Target: the GK1464-like domain-containing protein from Paraliobacillus ryukyuensis.

Target sequence: MELIKKQAVIDELRSKLELWKNACEVAHIDVYQHYQNGDLCYLGFQLSKQTRNFQIYLPYLIYDEEQLMPLTPIWTIEQSDNPIKKGFENVEQVISSILIAS

Starting minibinder: NEVNLTPEEKREKFRRMRYLTQAALEGEGSEAELVAFIDEVAAHAGPLFRKLARIVKRVVRRAAEERRAQ

This is the structural model for those sequences.
Amino acid sequence: MELIKKQAVIDELRSKLELWKNACEVAHIDVYQHYQNGDLCYLGFQLSKQTRNFQIYLPYLIYDEEQLMPLTPIWTIEQSDNPIKKGFENVEQVISSILIAS
Amino acid sequence: NEVNLTPEEKREKFRRMRYLTQAALEGEGSEAELVAFIDEVAAHAGPLFRKLARIVKRVVRRAAEERRAQ
């Protein structure tokens, strides 16, 4: 499937909030959405752990008001004041990186 | 036109477009290689791919312009 519905991506992320909260061992987690230039969006999670803030996301092209094209399924972790980390090929690598960094 | 590609060939073209697009956005790939690939495929592709191609070109060009301006 080349295109997916944006709302389906967001709903899936919402359905996973408790799982990610427990796996990352944090008290608070929310869905992260960042939109850029009308053509790109980044969807994932945002969380705080031990005074550090993380945004964890995948990139999508905006095809129209309802539909996205996922780019490569390689996660980015953005941490306040630190260089952006990329190249995480699966959820386990992302969770491990967050646990190690904290 | 779109009928010149099998479903497997279409999936491979989209996969490569996604990869080249991501690389170009990160400054790791060649915008020229992406554009050449997209133009070659667009000659035989359907309207969905052609619209995506226009979006991709706009996005990567904008990203490259922003990098040069910094």

All structures and effects on binding described here are computed predictions, not measurements.

## Variant 1

Binder Gln22 rests against target Thr72, and binder Ile55 against target Asp39 and Tyr63. What do Q22R and I55V do together?

Result: The variant is expected to be a much weaker binder than the starting design, which remains the baseline. Arg22 still meets Thr72, but the shorter Val55 no longer reaches Tyr63. That lost packing may matter, though the two mutations cannot be separated.

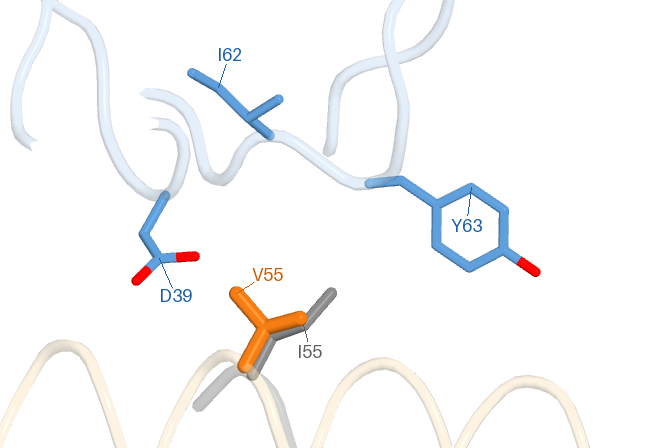
I55V near target Asp39, Ile62 and Tyr63, with the old side chain gray, the new one orange and target residues blue. Only one of the repeated predictions is pictured each time, with dashes for its possible hydrogen bonds; some don't hold up in repeat predictions, and the text doesn't count them.

## Variant 2

Binder Met17 contacts target Met69, while binder Leu48 contacts target Leu3. How does the design fare with M17A and L48D?

Result: The pair is predicted to weaken binding. Asp48 touches target Met1 and hydrogen bonds to target Tyr63, but Ala17 has no lasting partner. The new polar contact apparently cannot replace two hydrophobic ones.

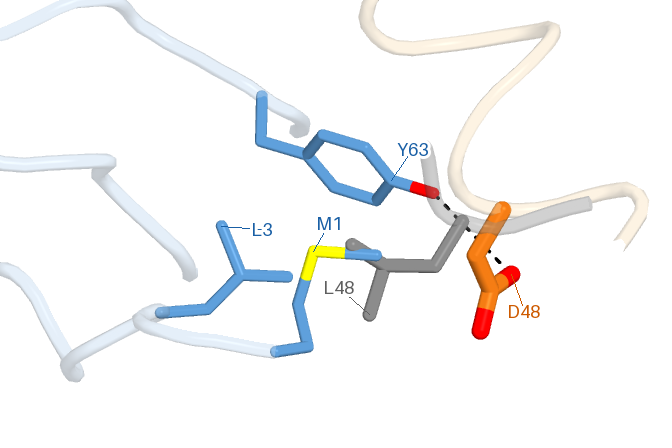
L48D with target Met1, Leu3 and Tyr63.

## Variant 3

Binder Lys51 lies against target Tyr63 and hydrogen bonds to its backbone; binder Leu52 touches target Tyr63 and Met69. What follows from K51W and L52M?

Result: These mutations are predicted to diminish binding. Trp51 spreads over target Ile62, Tyr63 and Met69 without the hydrogen bond, and Met52 keeps only Met69. Binder Met17 and Arg18 lose Met69, so the added bulk may displace useful contacts.

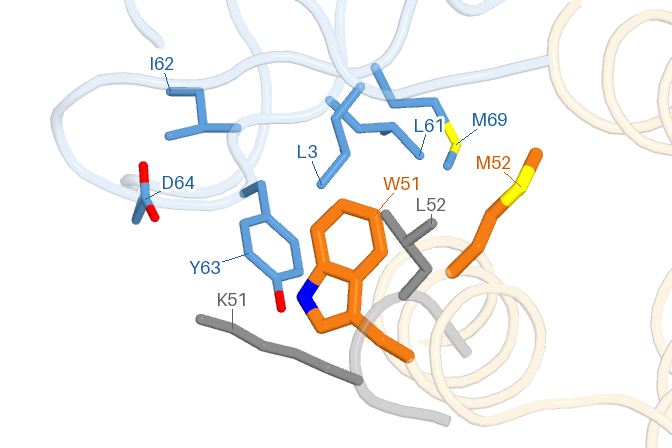
K51W and L52M among target Leu3, Leu61, Ile62, Tyr63, Asp64 and Met69.

## Variant 4

Binder Arg62 forms a salt bridge with target Asp39 and hydrogen bonds to target Asn37's backbone. What if R62I accompanies L52F, which replaces the leucine on target Tyr63 and Met69?

Result: A weaker binder is expected. Ile62 touches Asn37 but makes neither polar bond, while Phe52 leaves Tyr63 and contacts target Met1, Leu61 and Met69. Either change could be responsible.

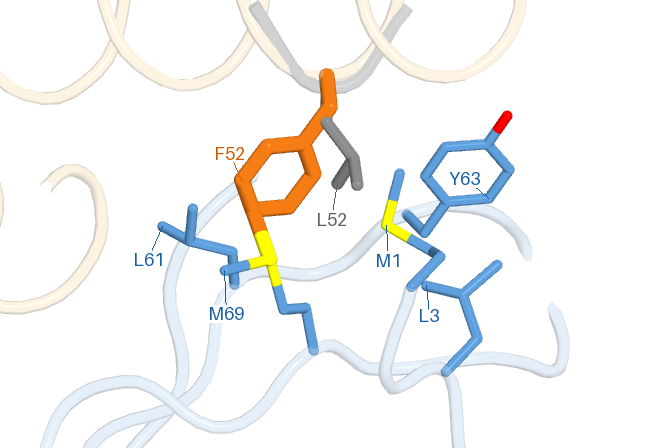
L52F with target Met1, Leu3, Leu61, Tyr63 and Met69.

## Variant 5

Binder Gln22 sits against target Thr72. What does Q22L do alone?

Result: It is predicted to strengthen binding, and this variant becomes the baseline. Leu22 keeps the Thr72 contact, plausibly suiting the threonine's methyl group better than a polar amide does. Elsewhere, binder Arg18 gains a salt bridge to target Glu2, and binder Ile55 reaches target Leu61.

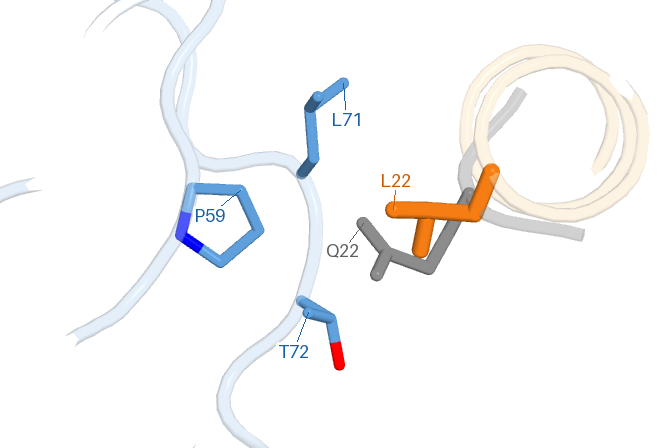
Q22L beside target Pro59, Leu71 and Thr72.

## Variant 6

Binder Leu52 now touches target Leu3, Tyr63 and Met69, and binder Arg58 pairs with target Asp39. What is the effect of L52Y with R58Q?

Result: Predicted binding is about the same, so the baseline stays. The binder shifts position, and Tyr52 hydrogen bonds to target Met1's backbone while touching Met1, Glu2 and Met69. Gln58 only grazes Tyr63. New contacts around Met1 may offset the lost salt bridge.

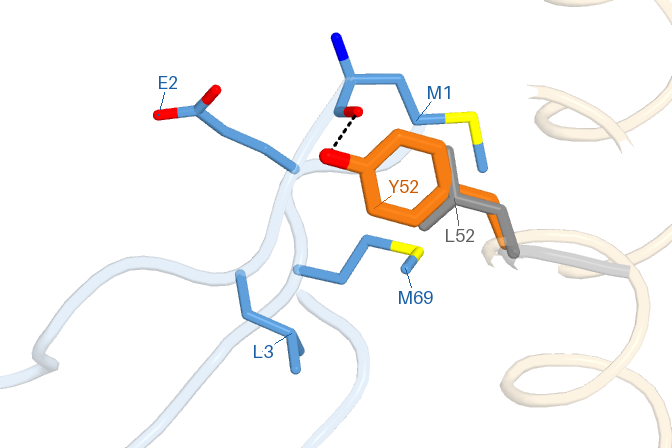
L52Y near target Met1, Glu2, Leu3 and Met69, with the old binder overlaid on the new pose.

## Variant 7

Binder Leu22 contacts target Thr72, and binder Leu25 contacts target Leu40. What happens when L22S shrinks one and L25F enlarges the other?

Result: The pair leaves predicted binding essentially unchanged and is not kept. Ser22 hydrogen bonds to target Leu71's backbone, and Phe25 covers target Leu40, Pro59 and Leu71. These gains perhaps balance the packing given up at Thr72.

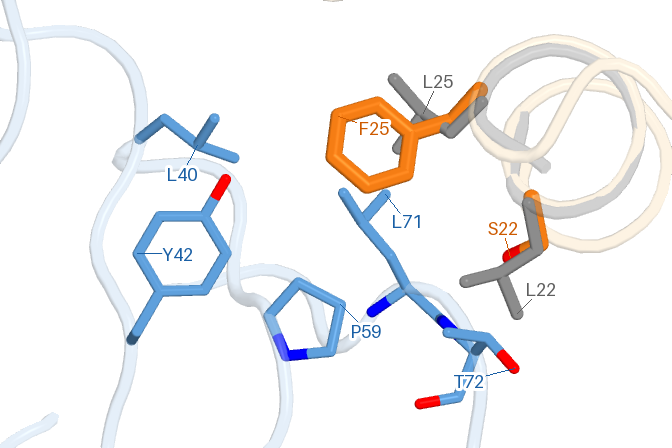
L25F and L22S with target Leu40, Tyr42, Pro59, Leu71 and Thr72, with the old binder overlaid on the new pose.

## Variant 8

Binder Phe37, in the second helix, makes no persistent target contact, whereas binder Leu48 touches target Glu2, Leu3 and Tyr63. How do F37L and L48E change things?

Result: They are predicted to boost binding, and both join Q22L in the baseline. Leu37 also stays off the target. Glu48 keeps Leu3 and hydrogen bonds through its backbone to Tyr63, while binder Phe14 gains target Leu3 and Met69, and binder Met17 contacts Met69. The helices may sit better, but neither mutation can be credited alone.

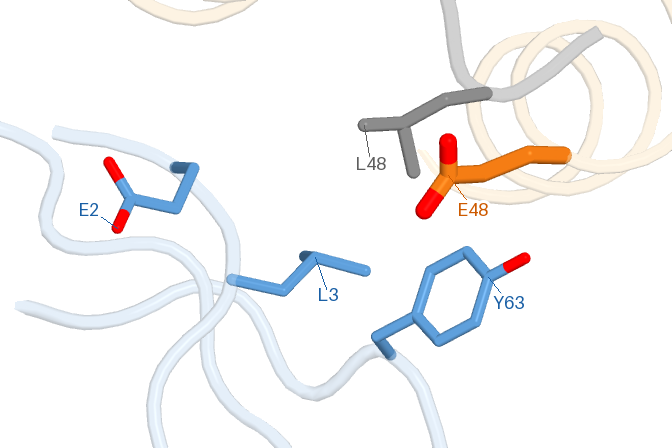
L48E with target Glu2, Leu3 and Tyr63.

## Variant 9

Binder Arg18 now hydrogen bonds to target Met1's backbone and lies against target Met1, Met69, Pro70 and Leu71. What does R18Q do?

Result: The mutation is predicted to weaken binding. Gln18 touches Met69 and hydrogen bonds to Pro70's backbone, but loses Met1 and Leu71. A shorter, neutral side chain seems less able to span this surface.

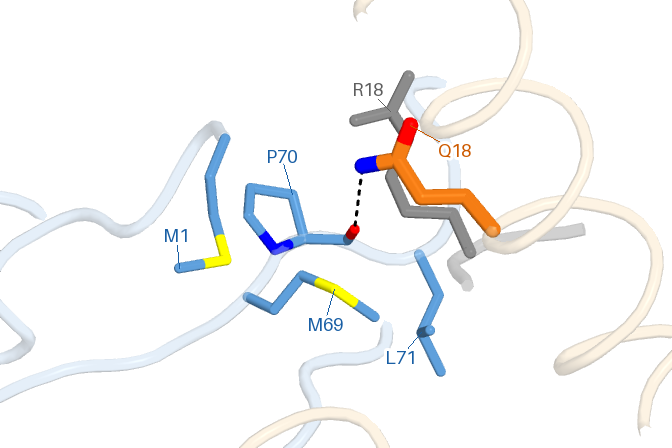
R18Q with target Met1, Met69, Pro70 and Leu71.

## Variant 10

Binder Lys51 hydrogen bonds to target Tyr63's backbone, and binder Val59 touches target Asp39 and Leu40. What comes of K51R with V59A?

Result: This variant is expected to be a weaker binder. Arg51 reproduces lysine's contacts, while Ala59 no longer reaches Leu40. Lost hydrophobic packing at position 59 is a plausible cause, though it is not tested separately.

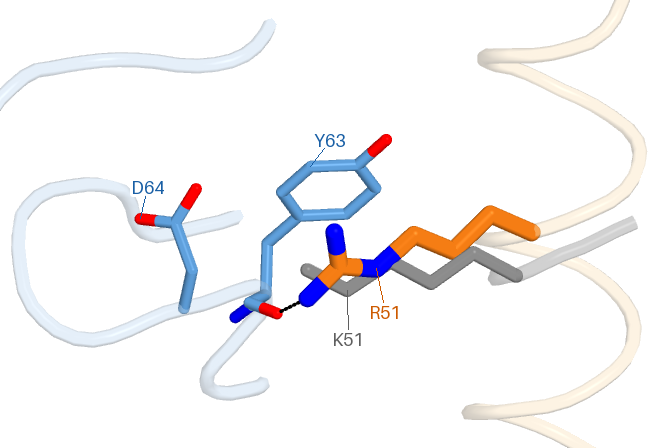
K51R beside target Tyr63 and Asp64.

## Variant 11

Binder Ile55 contacts target Asp39, Leu61 and Tyr63, and binder Arg58 forms a salt bridge with Asp39. How do two aromatic replacements, I55F and R58Y, fare?

Result: Together they are predicted to diminish binding. Phe55 keeps Leu61 and Tyr63, Tyr58 finds no steady partner, and neither touches Asp39. The binder also shifts, suggesting that the rings do not fit its previous placement.

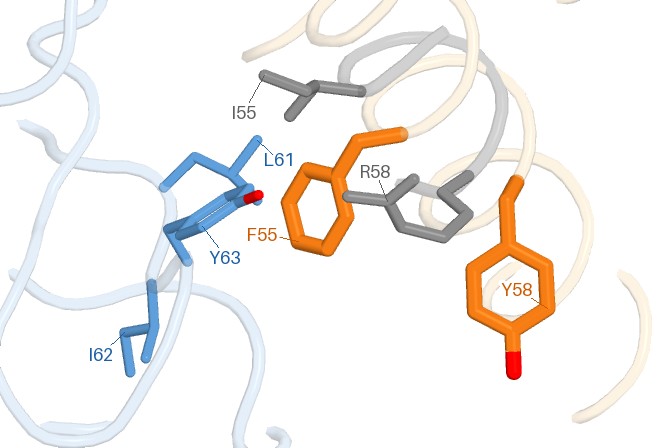
I55F and R58Y near target Leu61, Ile62 and Tyr63, with the old binder overlaid on the new pose.

## Variant 12

What if I55M alone replaces the binder isoleucine that touches target Asp39, Leu61 and Tyr63?

Result: Binding is predicted to weaken sharply. Met55 retains Leu61 and Tyr63 but loses Asp39, and binder Phe14 and Met17 lose contacts too. Shape probably matters as well as hydrophobicity: valine, phenylalanine and methionine each touch only part of what isoleucine does.

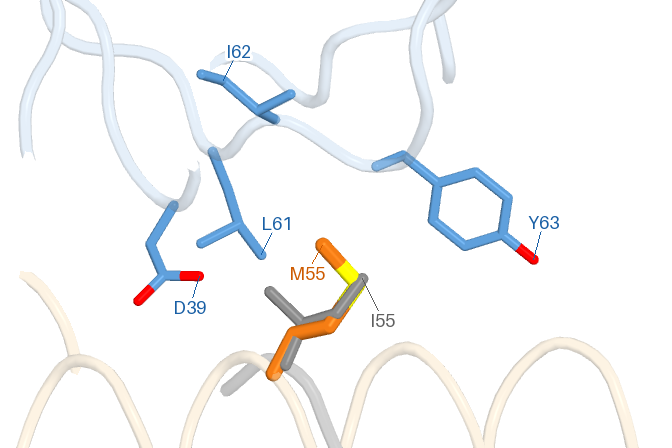
I55M with target Asp39, Leu61, Ile62 and Tyr63.

## Variant 13

Binder Arg18 stretches across target Met1, Met69, Pro70 and Leu71. What is the effect of R18H?

Result: A far weaker binder is expected. His18 touches only Met69 and Leu71, with no hydrogen bond, and binder Phe14 loses target Glu2, Leu3 and Met69. The compact, mostly uncharged ring likely lacks the reach this site needs.

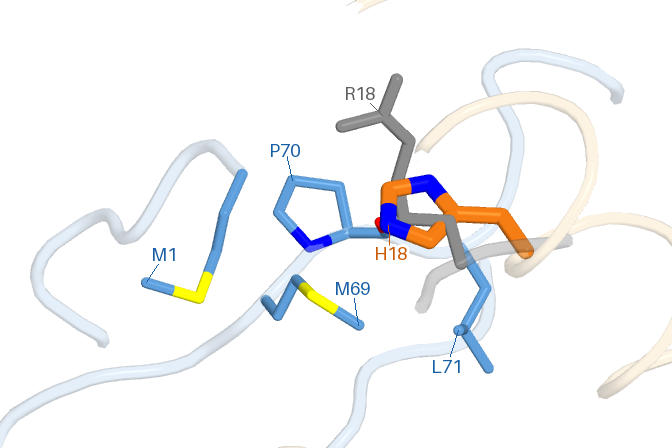
R18H with target Met1, Met69, Pro70 and Leu71.

## Variant 14

Binder Leu22 now rests on target Leu71 and Thr72, while binder Arg58 pairs with target Asp39. What do L22F and R58M do?

Result: They are predicted to diminish binding greatly. Phe22 adds target Pro59, but Met58 only brushes Asp39, and binder Phe14 and Met17 leave target Met69. Variant 6 gives up the same salt bridge with little net effect, so that loss may not be the whole explanation.

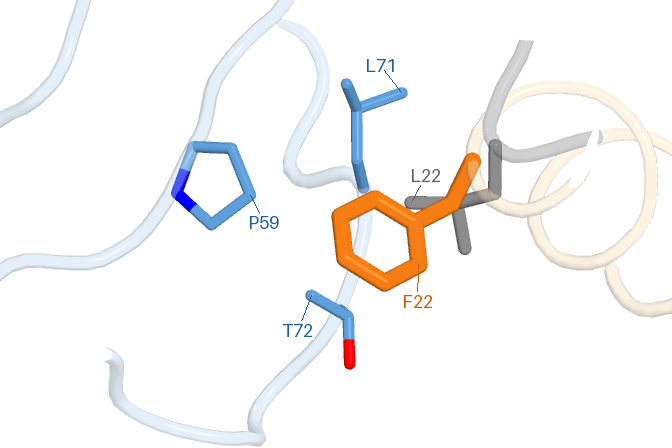
L22F beside target Pro59, Leu71 and Thr72.

## Variant 15

Binder Met17 has one partner, target Met69. How does M17I affect the design?

Result: It is predicted to weaken binding. Ile17, like alanine in variant 2, holds no stable target contact. Methionine's long, unbranched chain appears better able to reach Met69.

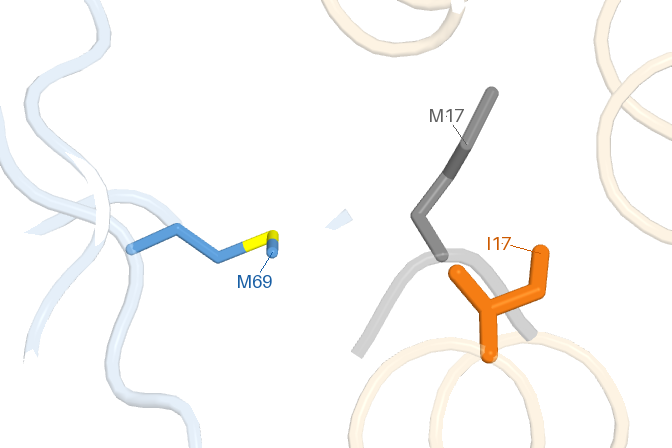
M17I near target Met69.

## Variant 16

Binder Arg18 combines a hydrogen bond to target Met1 with packing against Met1, Met69, Pro70 and Leu71. What happens with the purely hydrophobic R18L?

Result: The variant is expected to bind more weakly. Leu18 retains only Leu71, suggesting that hydrophobicity cannot substitute for length and a polar tip.

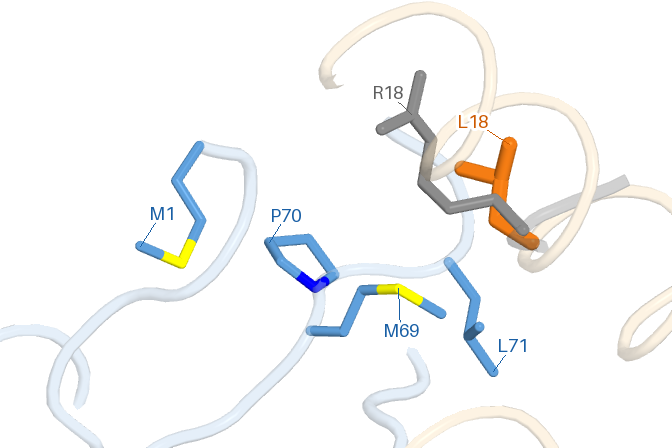
R18L with target Met1, Met69, Pro70 and Leu71.

## Variant 17

R18K replaces the binder arginine spanning target Met1 and Met69 through Leu71, and E66S replaces a binder glutamate that skims target Gln36 and Asn37. What is their combined effect?

Result: Predicted binding holds roughly level, and the baseline stays. Lys18 lies against Met69 and Pro70 and forms a salt bridge with target Glu2; Ser66 has no lasting contact. Unlike glutamine, histidine and leucine, lysine is long and positive, which probably lets it stand in for arginine.

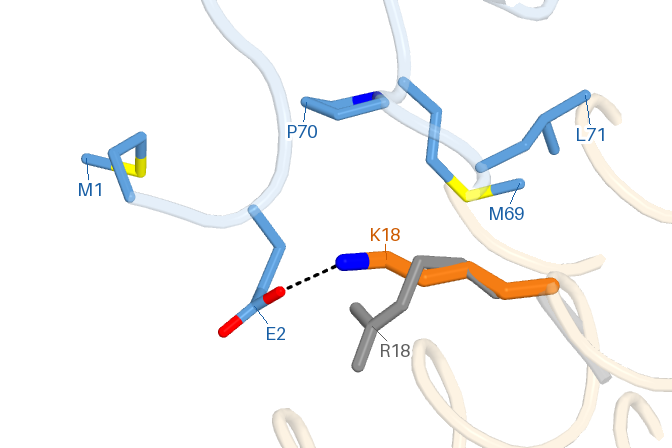
R18K with target Met1, Glu2, Met69, Pro70 and Leu71.

## Variant 18

Binder Lys51 hydrogen bonds to target Tyr63's backbone, and binder Glu66 lightly touches target Gln36 and Asn37. What follows from K51R with E66D?

Result: Little change in binding is predicted, and neither mutation is kept. Arg51 preserves the Tyr63 contacts, while Asp66 has no steady partner. The apparent tolerance of arginine adds to the suspicion that V59A causes the loss in variant 10.

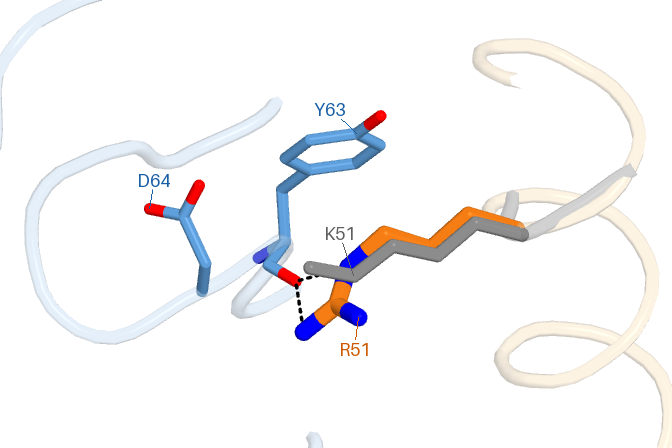
K51R beside target Tyr63 and Asp64.

## Variant 19

Binder Lys51 lies on target Tyr63, and binder Arg62 touches target Asn37 and pairs with Asp39. How do K51F and R62S fare?

Result: The variant is expected to bind about as well as the baseline, which is retained. Phe51 contacts Tyr63 without the hydrogen bond, and Ser62 trades the salt bridge for a hydrogen bond to Asn37. Neither lost bond seems essential, though the new contacts may compensate.

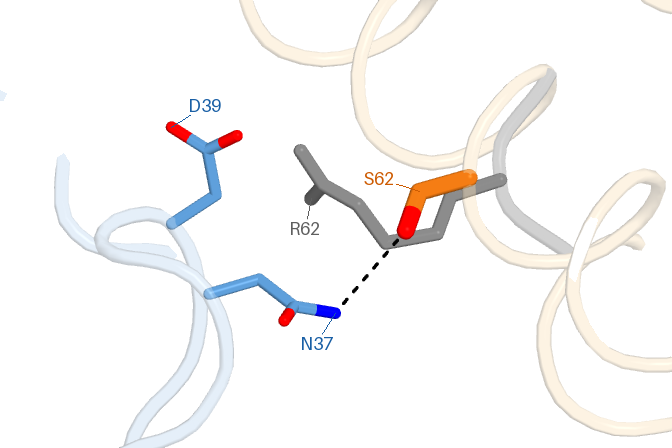
R62S with target Asn37 and Asp39.

## What this target wants

The best design is variant 8, carrying Q22L, F37L and L48E. It is expected to be a much stronger binder than the starting design, and its interface is predicted with confidence.

Final sequence: NEVNLTPEEKREKFRRMRYLTLAALEGEGSEAELVALIDEVAAHAGPEFRKLARIVKRVVRRAAEERRAQ

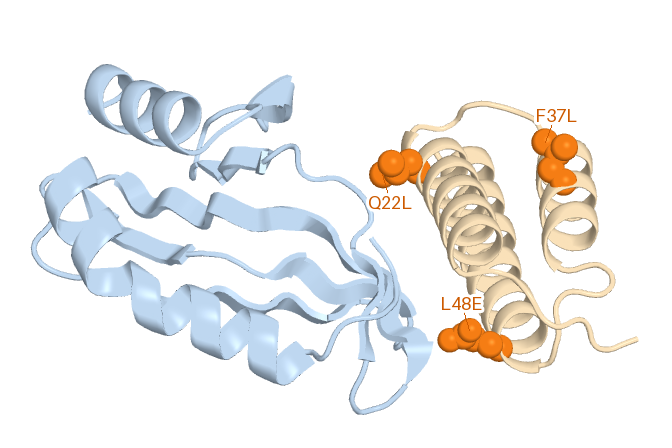
The final complex, with the target pale blue, the binder pale orange and side chains that differ from the start as orange spheres.

On the binder's first helix, the predictions favor a long, positive residue at 18, lying across target Met69 and Pro70 and reaching Met1 or Glu2. They favor methionine at 17 for target Met69, and leucine over glutamine at 22 for target Leu71 and Thr72. Binder Phe14 covers target Glu2, Leu3 and Met69, contacts that many of the poorer variants lose.

On the third helix, they favor isoleucine at 55, against target Asp39, Leu61 and Tyr63, and probably valine at 59 to reach target Leu40. Glutamate at 48 is favored in combination with Leu37, and no variant replacing binder Leu52 comes out ahead. Binder Arg58 and Arg62 complement target Asp39, although each can be replaced in some combination without a predicted loss. Positions 51 and 66 appear more permissive.

The predictions argue against shorter, neutral residues at 18, isoleucine at 17 and methionine at 55. They also give no support to adding aromatic bulk simply to touch more of the target, since the gains often come with lost contacts elsewhere.